# Binder substitutions against an archaeal nicotinamide-nucleotide adenylyltransferase

Target, nicotinamide-nucleotide adenylyltransferase from Archaea: MRRAFYIGRFQPFHLGHYSLIKDIARDADEVVIGIGSAQKSHEPKNPFTAGERVMMIKHALEDAGIKHYAIPLEDLQRNAVWVSHIISMTPPFDVVYSNNPLVVRLFQESGILVEQPPMYQREGYSGSEIRKRMLRGEDWKSLVPAAVIDVIDEIDGVNRLKSVSKSDKDYRD

Starting minibinder, the initial baseline: MFLSKEQRQEIINELEDILEEKRDIIDDLHEEVQNNPKVTKAEQKLGYKIMYELMDSMFAIERIIRLLE

This is the structural model for those sequences.
């Protein structure tokens, strides 16, 4: 049994995340998916709750037949305890996949194996681009798995994003 | 040092907020560098250099917190 760990915000879960997790699942029997910043929701950069992100991931990966655990992980303010916090909240894992240099550094300092996947696999997909398209009424549905469309429609997520994006901090030249 | 335990804890709390903000900046910058097809290889290299500088500042702040504890 080889278990991989992959962490992201998933605001929302998109085809770039999906493609990377499929690549990971070729080398791992199960994938532990850490949902970072789990405490954040209903704000312009983080419109979706952790539970809603669990729904997106669960349905998309079940459709692909990928064995996984989606684990909400709240941010901690101190890096020194971040890895131990993750380990305490997750199933055991053998390898971490990440290109985020802070994530890489913190897991390596804890003596945990880190693999850095090729960057080109995710080119063209981003949470920020998807959220911009939602705000502009442009096509965002082609950038996410069908299961994610279903979740966002169920929660009226595009209208939520529009509502929370009218703050003064988001209205800048 | 004449700093009370309460004063030290207030400084620690402020430093912890700065750590959270820097982590958010690193995550946002990483997503942009990774996913924006218009980012050149030179810009990607600069983006990672900036992320490493932010990381170094975070580790320095954590050392200060340990001195205050």
């Amino acid at each position: 049994m080889r278990r991989a760990f992959y962490i992201g915000r998933f605001q929302p879960f998109h085809l770039g995340h999906y493609s990377l997790i499929k690549d990971i699942a070729r080398d791992a029997d199960e994938v532990v998916i850490g949902i970072g910043s789990a405490q954040k929701s209903h704000e312009p950069k983080n419109p979706f709750t952790a539970g809603e992100r669990v729904m997106m991931i669960k349905h998309a990966l079940e459709d692909a037949g990928i064995k996984h655990y989606a684990i909400p992980l709240e941010d901690l303010q101190r890096n020194a305890v971040w890895v131990s916090h993750i380990i305490s909240m997750t199933p055991p894992f053998d390898v971490v996949y990440s290109n985020n240099p802070l994530v890489v550094r913190l897991f390596q300092e804890s003596g945990i194996l880190v693999e850095q996947p090729p960057m080109y696999q995710r080119e063209g997909y981003s949470g920020s681009e998807i959220r911009k398209r939602m705000l502009r009424g442009e096509d965002w549905k082609s950038l996410v798995p069908a299961a994610v469309i279903d979740v966002i429609d169920e929660i009226d997520g595009v209208n939520r994003l529009k509502s929370v994006s009218k703050s003064d901090k988001d209205y800048r030249d | 040092m004449f700093l009370s335990k309460e004063q030290r804890q207030e400084i620690i709390n402020e430093l912890e907020d700065i750590l959270e903000e820097k982590r958010d900046i690193i995550d946002d910058l990483h997503e942009e560098v990774q996913n924006n097809p218009k980012v050149t290889k030179a810009e990607q290299k600069l983006g990672y250099k900036i992320m490493y500088e932010l990381m170094d500042s975070m580790f320095a702040i954590e050392r200060i917190i340990r001195l205050l504890e």

All structures and outcomes below were computed, and none was checked by experiment.

## R23→S

The binder substitution R23→S gave a mutant predicted to bind more poorly than the baseline. In helix 1, arginine had hydrogen-bonded to target N79 and the backbone of target L76, whereas serine only grazed target L102. Serine was probably too short to reach those polar partners.

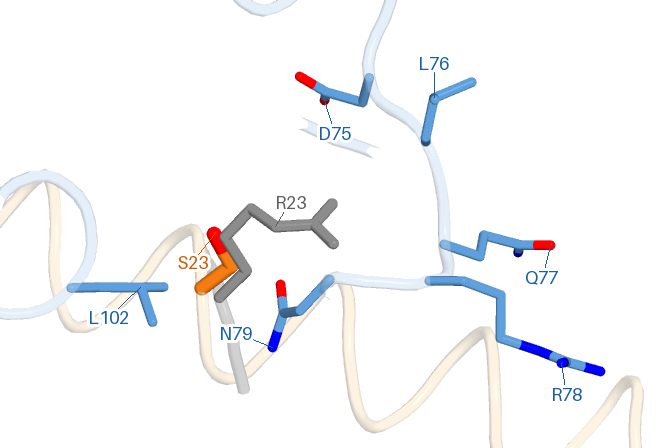
Binder R23→S, with the old side chain in gray, the new one in orange and target residues, including L76, N79 and L102, in blue. These views use one predicted model apiece and draw its polar contacts as dashes; the description keeps to bonds found in a majority of the models.

## M58→S

M58→S had no appreciable effect on predicted binding. This helix 2 position traded packing against target L102 for a hydrogen bond to target N79. Contacts also appeared elsewhere, including one between binder F59 and target N79, and may have offset the lost packing.

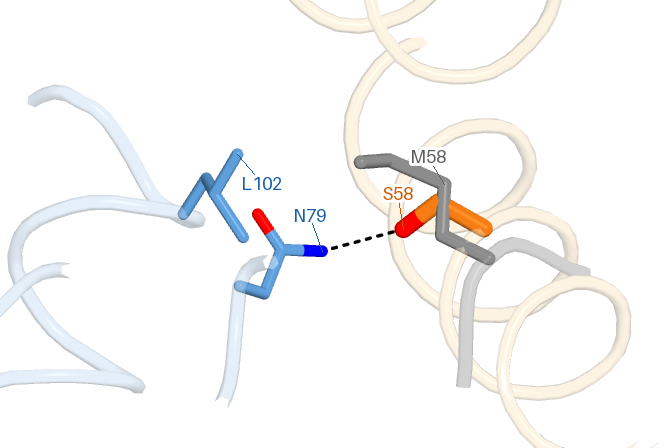
Binder M58→S beside target N79 and L102.

## D27→Q

According to the prediction, the D27→Q mutant bound much like the baseline. The neutral amide in helix 1 kept the hydrogen bond to target N100 and lay against target R9, with which aspartate had formed a salt bridge. Binder E31 also lost its contacts with target S126 and G127, at no evident cost.

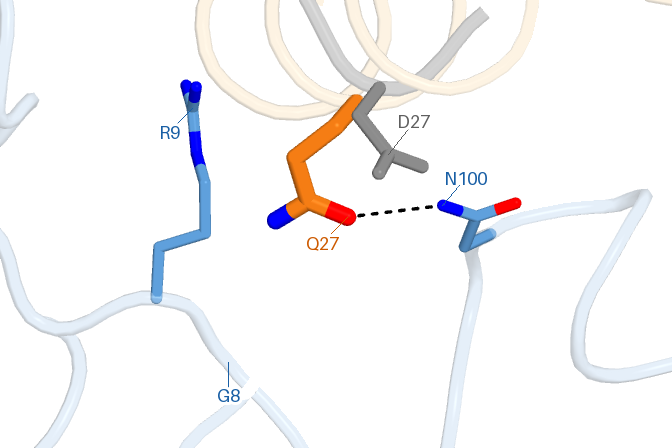
Binder D27→Q with target R9 and N100.

## D24→S

For the D24→S mutant, computed affinity stayed about level with the baseline. The helix 1 aspartate had formed salt bridges with target R9 and K40 but also sat near the like charge of target D75. Serine merely brushed K40, so the losses of attraction and repulsion may have cancelled.

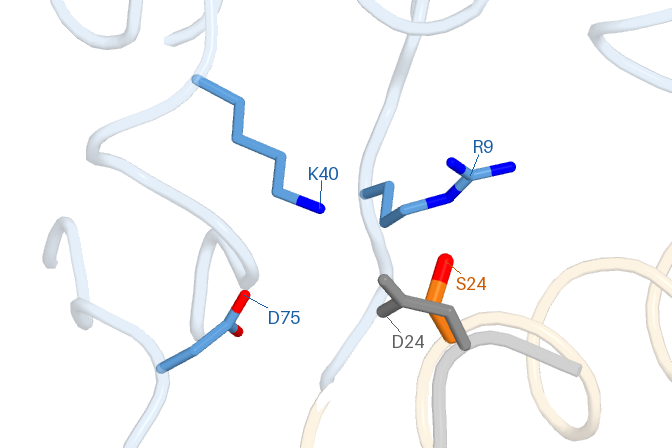
Binder D24→S near target R9, K40 and D75.

## Y52→I

With Y52→I, the binder was predicted to be on par with the baseline. In helix 2, tyrosine had rested on target P101, which the smaller isoleucine scarcely reached. Other contacts shifted both ways: binder E32 gained a hydrogen bond to target S126, for example, while binder M55 parted from target P101.

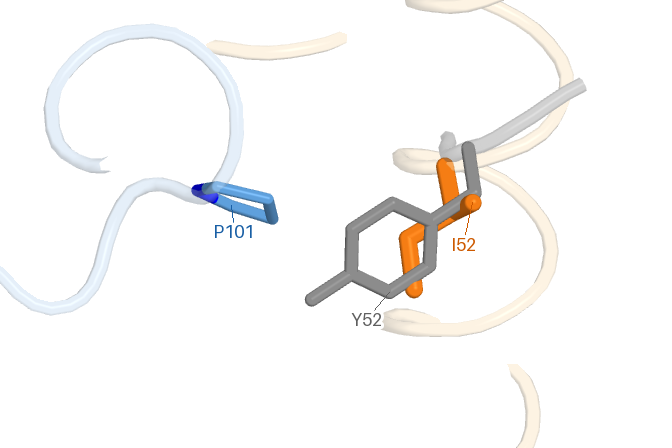
Binder Y52→I beside target P101.

## Y48→Q

Y48→Q left modelled binding essentially unchanged. The helix 2 tyrosine had hydrogen-bonded to the backbone of target N99 and lain against target P101 and M119. Glutamine found no lasting partner, suggesting that those contacts contributed little on balance.

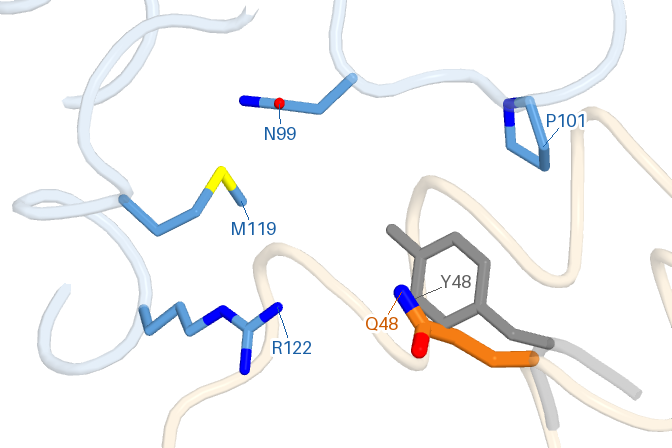
Binder Y48→Q with target N99, P101 and M119.

## E31→Y

In the prediction, the E31→Y mutant bound far worse than the baseline. The helix 1 glutamate had sat against target S126 and hydrogen-bonded to the backbone of target G127, whereas tyrosine held no stable contact. A carboxylate suits a backbone amide, but the same contacts had vanished without penalty in D27→Q. Difficulty accommodating the bulky ring may therefore have contributed.

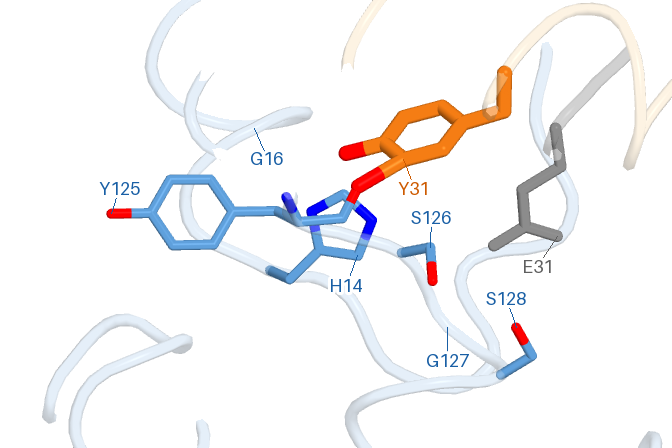
Binder E31→Y near target H14, S126 and G127.

## D24→Y

Expected affinity for the D24→Y mutant remained close to the baseline. Tyrosine replaced the salt bridges from helix 1 to target R9 and K40 with packing against both residues, and it added a hydrogen bond to target N46. Together with the serine mutant, this suggested that the position tolerated varied sizes and needed no charge.

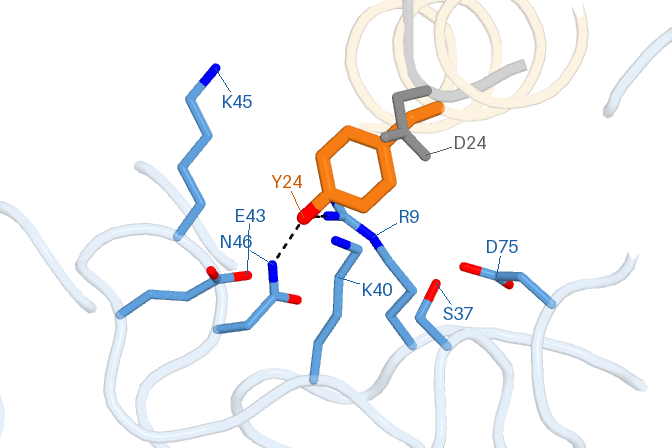
Binder D24→Y among target R9, K40, N46 and D75.

## E69→D

E69→D produced what was predicted to be a weaker binder than the baseline. Both acids formed a salt bridge with target R78 from the binder's C-terminal loop, so the contacts did not explain the decline. The shorter aspartate may have made that bridge with less favorable geometry.

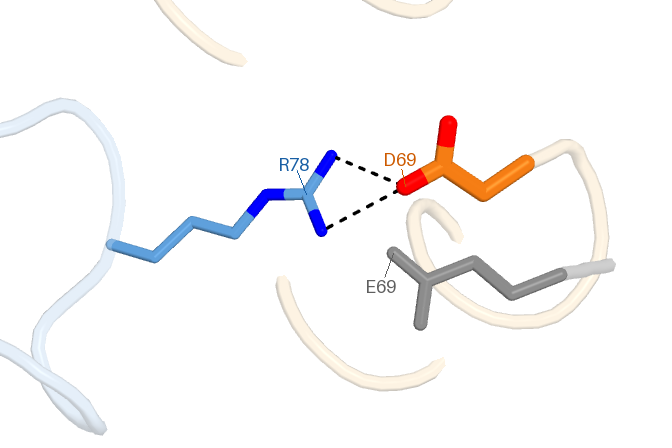
Binder E69→D beside target R78.

## E20→L

E20→L enhanced predicted binding over the baseline, which was still the starting design. Glutamate in helix 1 had placed a negative charge near target D75, whereas leucine settled against target Q77. Relief of repulsion, together with the new packing, plausibly accounted for the gain.

Elsewhere, binder E32 gained a hydrogen bond to target S126 and binder P37 met target Y125, while binder D17 lost its hydrogen bond to target Q77. This mutant became the baseline.

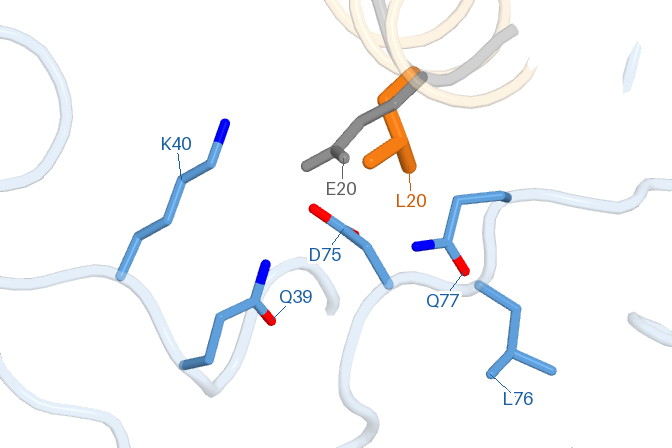
Binder E20→L with target D75 and Q77.

## M55→L

The M55→L mutant was predicted to bind far worse than the new baseline. Both side chains contacted target P101, L102 and R105 from helix 2. Among several shifts elsewhere, binder F59 lost contact with target L102 and binder R23 gained it, but these changes did not clearly explain so large a drop. Branched leucine may have fitted this surface less well than flexible, unbranched methionine.

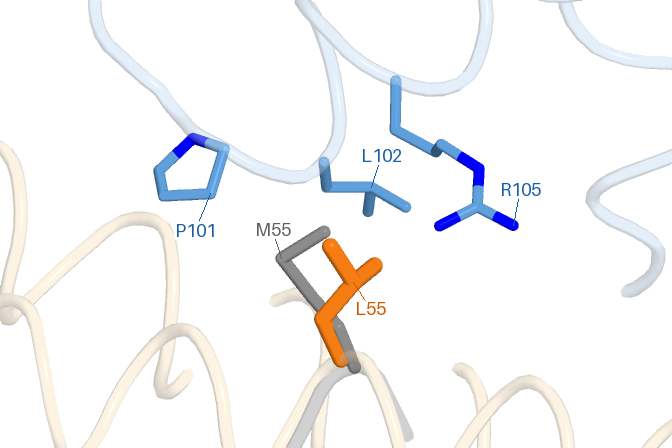
Binder M55→L with target P101, L102 and R105.

## N35→F

For the N35→F mutant, predicted affinity rose above the baseline. In the baseline structure, this helix 1 asparagine had leaned only on target H14. Phenylalanine kept that contact and extended to target G16, H17 and L20, all in a helix. The larger, nonpolar ring probably buried surface that the small amide had left uncovered. The substitution was carried forward alongside E20→L.

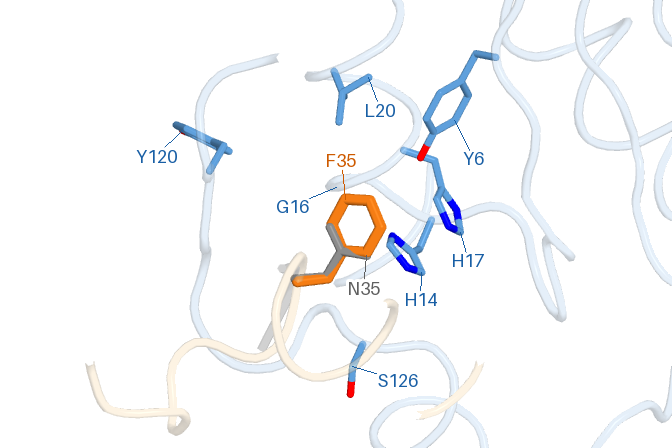
Binder N35→F among target H14, G16, H17 and L20.

## M55→H

With M55→H, the design was expected to be a poorer binder than the baseline. Histidine retained contact with target L102 and R105 and added a hydrogen bond to R105, but it no longer met target P101. Binder E62 lost a hydrogen bond to target N79, while binder E31 and F59 gained contacts. Like leucine, the rigid ring may have been unable to follow the target surface as methionine did.

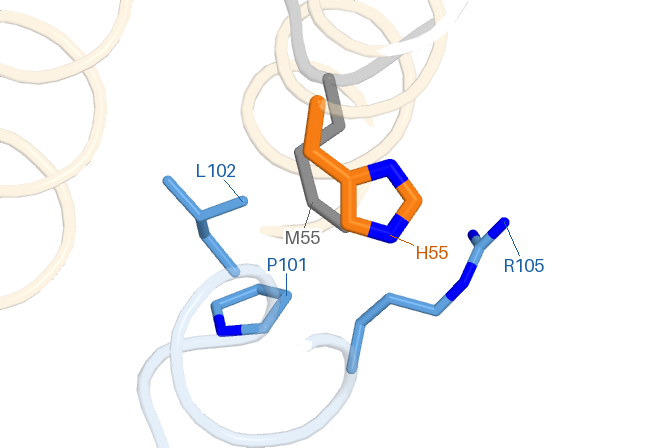
Binder M55→H near target P101, L102 and R105.

## P37→Y

P37→Y made little difference to computed binding. The loop proline had only skimmed target R122, G124 and Y125. Tyrosine lay against target Q121, G124 and Y125, and its backbone hydrogen-bonded to that of G124. The closer contact with this target loop brought no net benefit, perhaps because proline's rigidity was lost, and the baseline was retained.

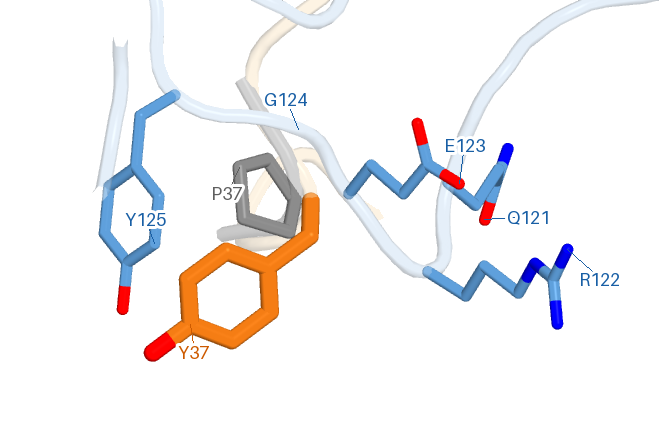
Binder P37→Y beside target Q121, G124 and Y125.

## D28→E

As modelled, the D28→E mutant bound about as well as the baseline. The helix 1 aspartate had formed salt bridges with target R9 and K45. The longer glutamate kept only the bridge to K45 but also rested along that side chain, which may have compensated.

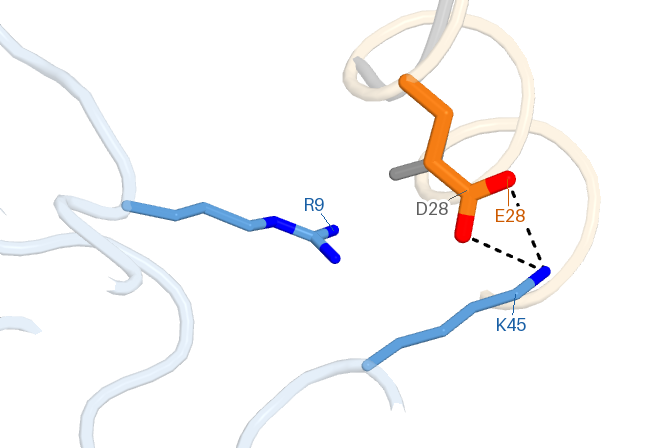
Binder D28→E with target R9 and K45.

## Y48→N

Predicted affinity for the Y48→N mutant held roughly level with the baseline. Asparagine gave up tyrosine's hydrogen bond to the target N99 backbone and its packing against target P101, with no persistent replacement. Binder Q34 and E62 also lost contacts, with target M119 and N79 respectively. As with glutamine, the aromatic ring appeared dispensable.

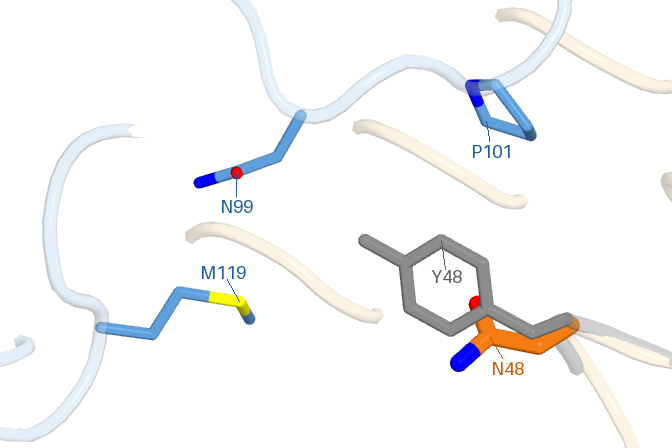
Binder Y48→N near target N99, P101 and M119.

## E20→L with N35→F

The best design of the series carried E20→L and N35→F. It was predicted to bind far better than the starting design, and its interface was modelled with confidence.

Final sequence: MFLSKEQRQEIINELEDILLEKRDIIDDLHEEVQFNPKVTKAEQKLGYKIMYELMDSMFAIERIIRLLE

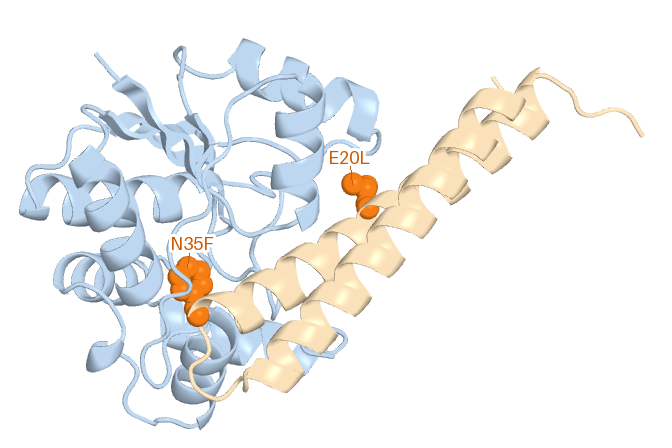
The whole final complex, with the target in pale blue, the binder in pale orange and the E20→L and N35→F side chains as orange spheres.

The predictions favored nonpolar side chains toward either end of the contact face of binder helix 1. Position 20 did better with leucine against target Q77 than with an acid near target D75, and position 35 did better with phenylalanine across target H14, G16, H17 and L20 than with a small amide. Binder positions 24, 27, 28, 37, 48, 52 and 58 tolerated the individual substitutions tried, even where salt bridges or hydrogen bonds were lost.

The predictions also favored keeping binder E31 by the target G127 backbone and binder M55 on target P101, L102 and R105, the positions where the largest losses occurred. Long charged side chains were preferred at binder E69, paired with target R78, and at binder R23, although in the final model this arginine lay against target L102 without its original hydrogen bonds. The changes to avoid were shortening to serine at 23 or aspartate at 69, a bulky tyrosine at 31, and branched leucine or rigid histidine at 55.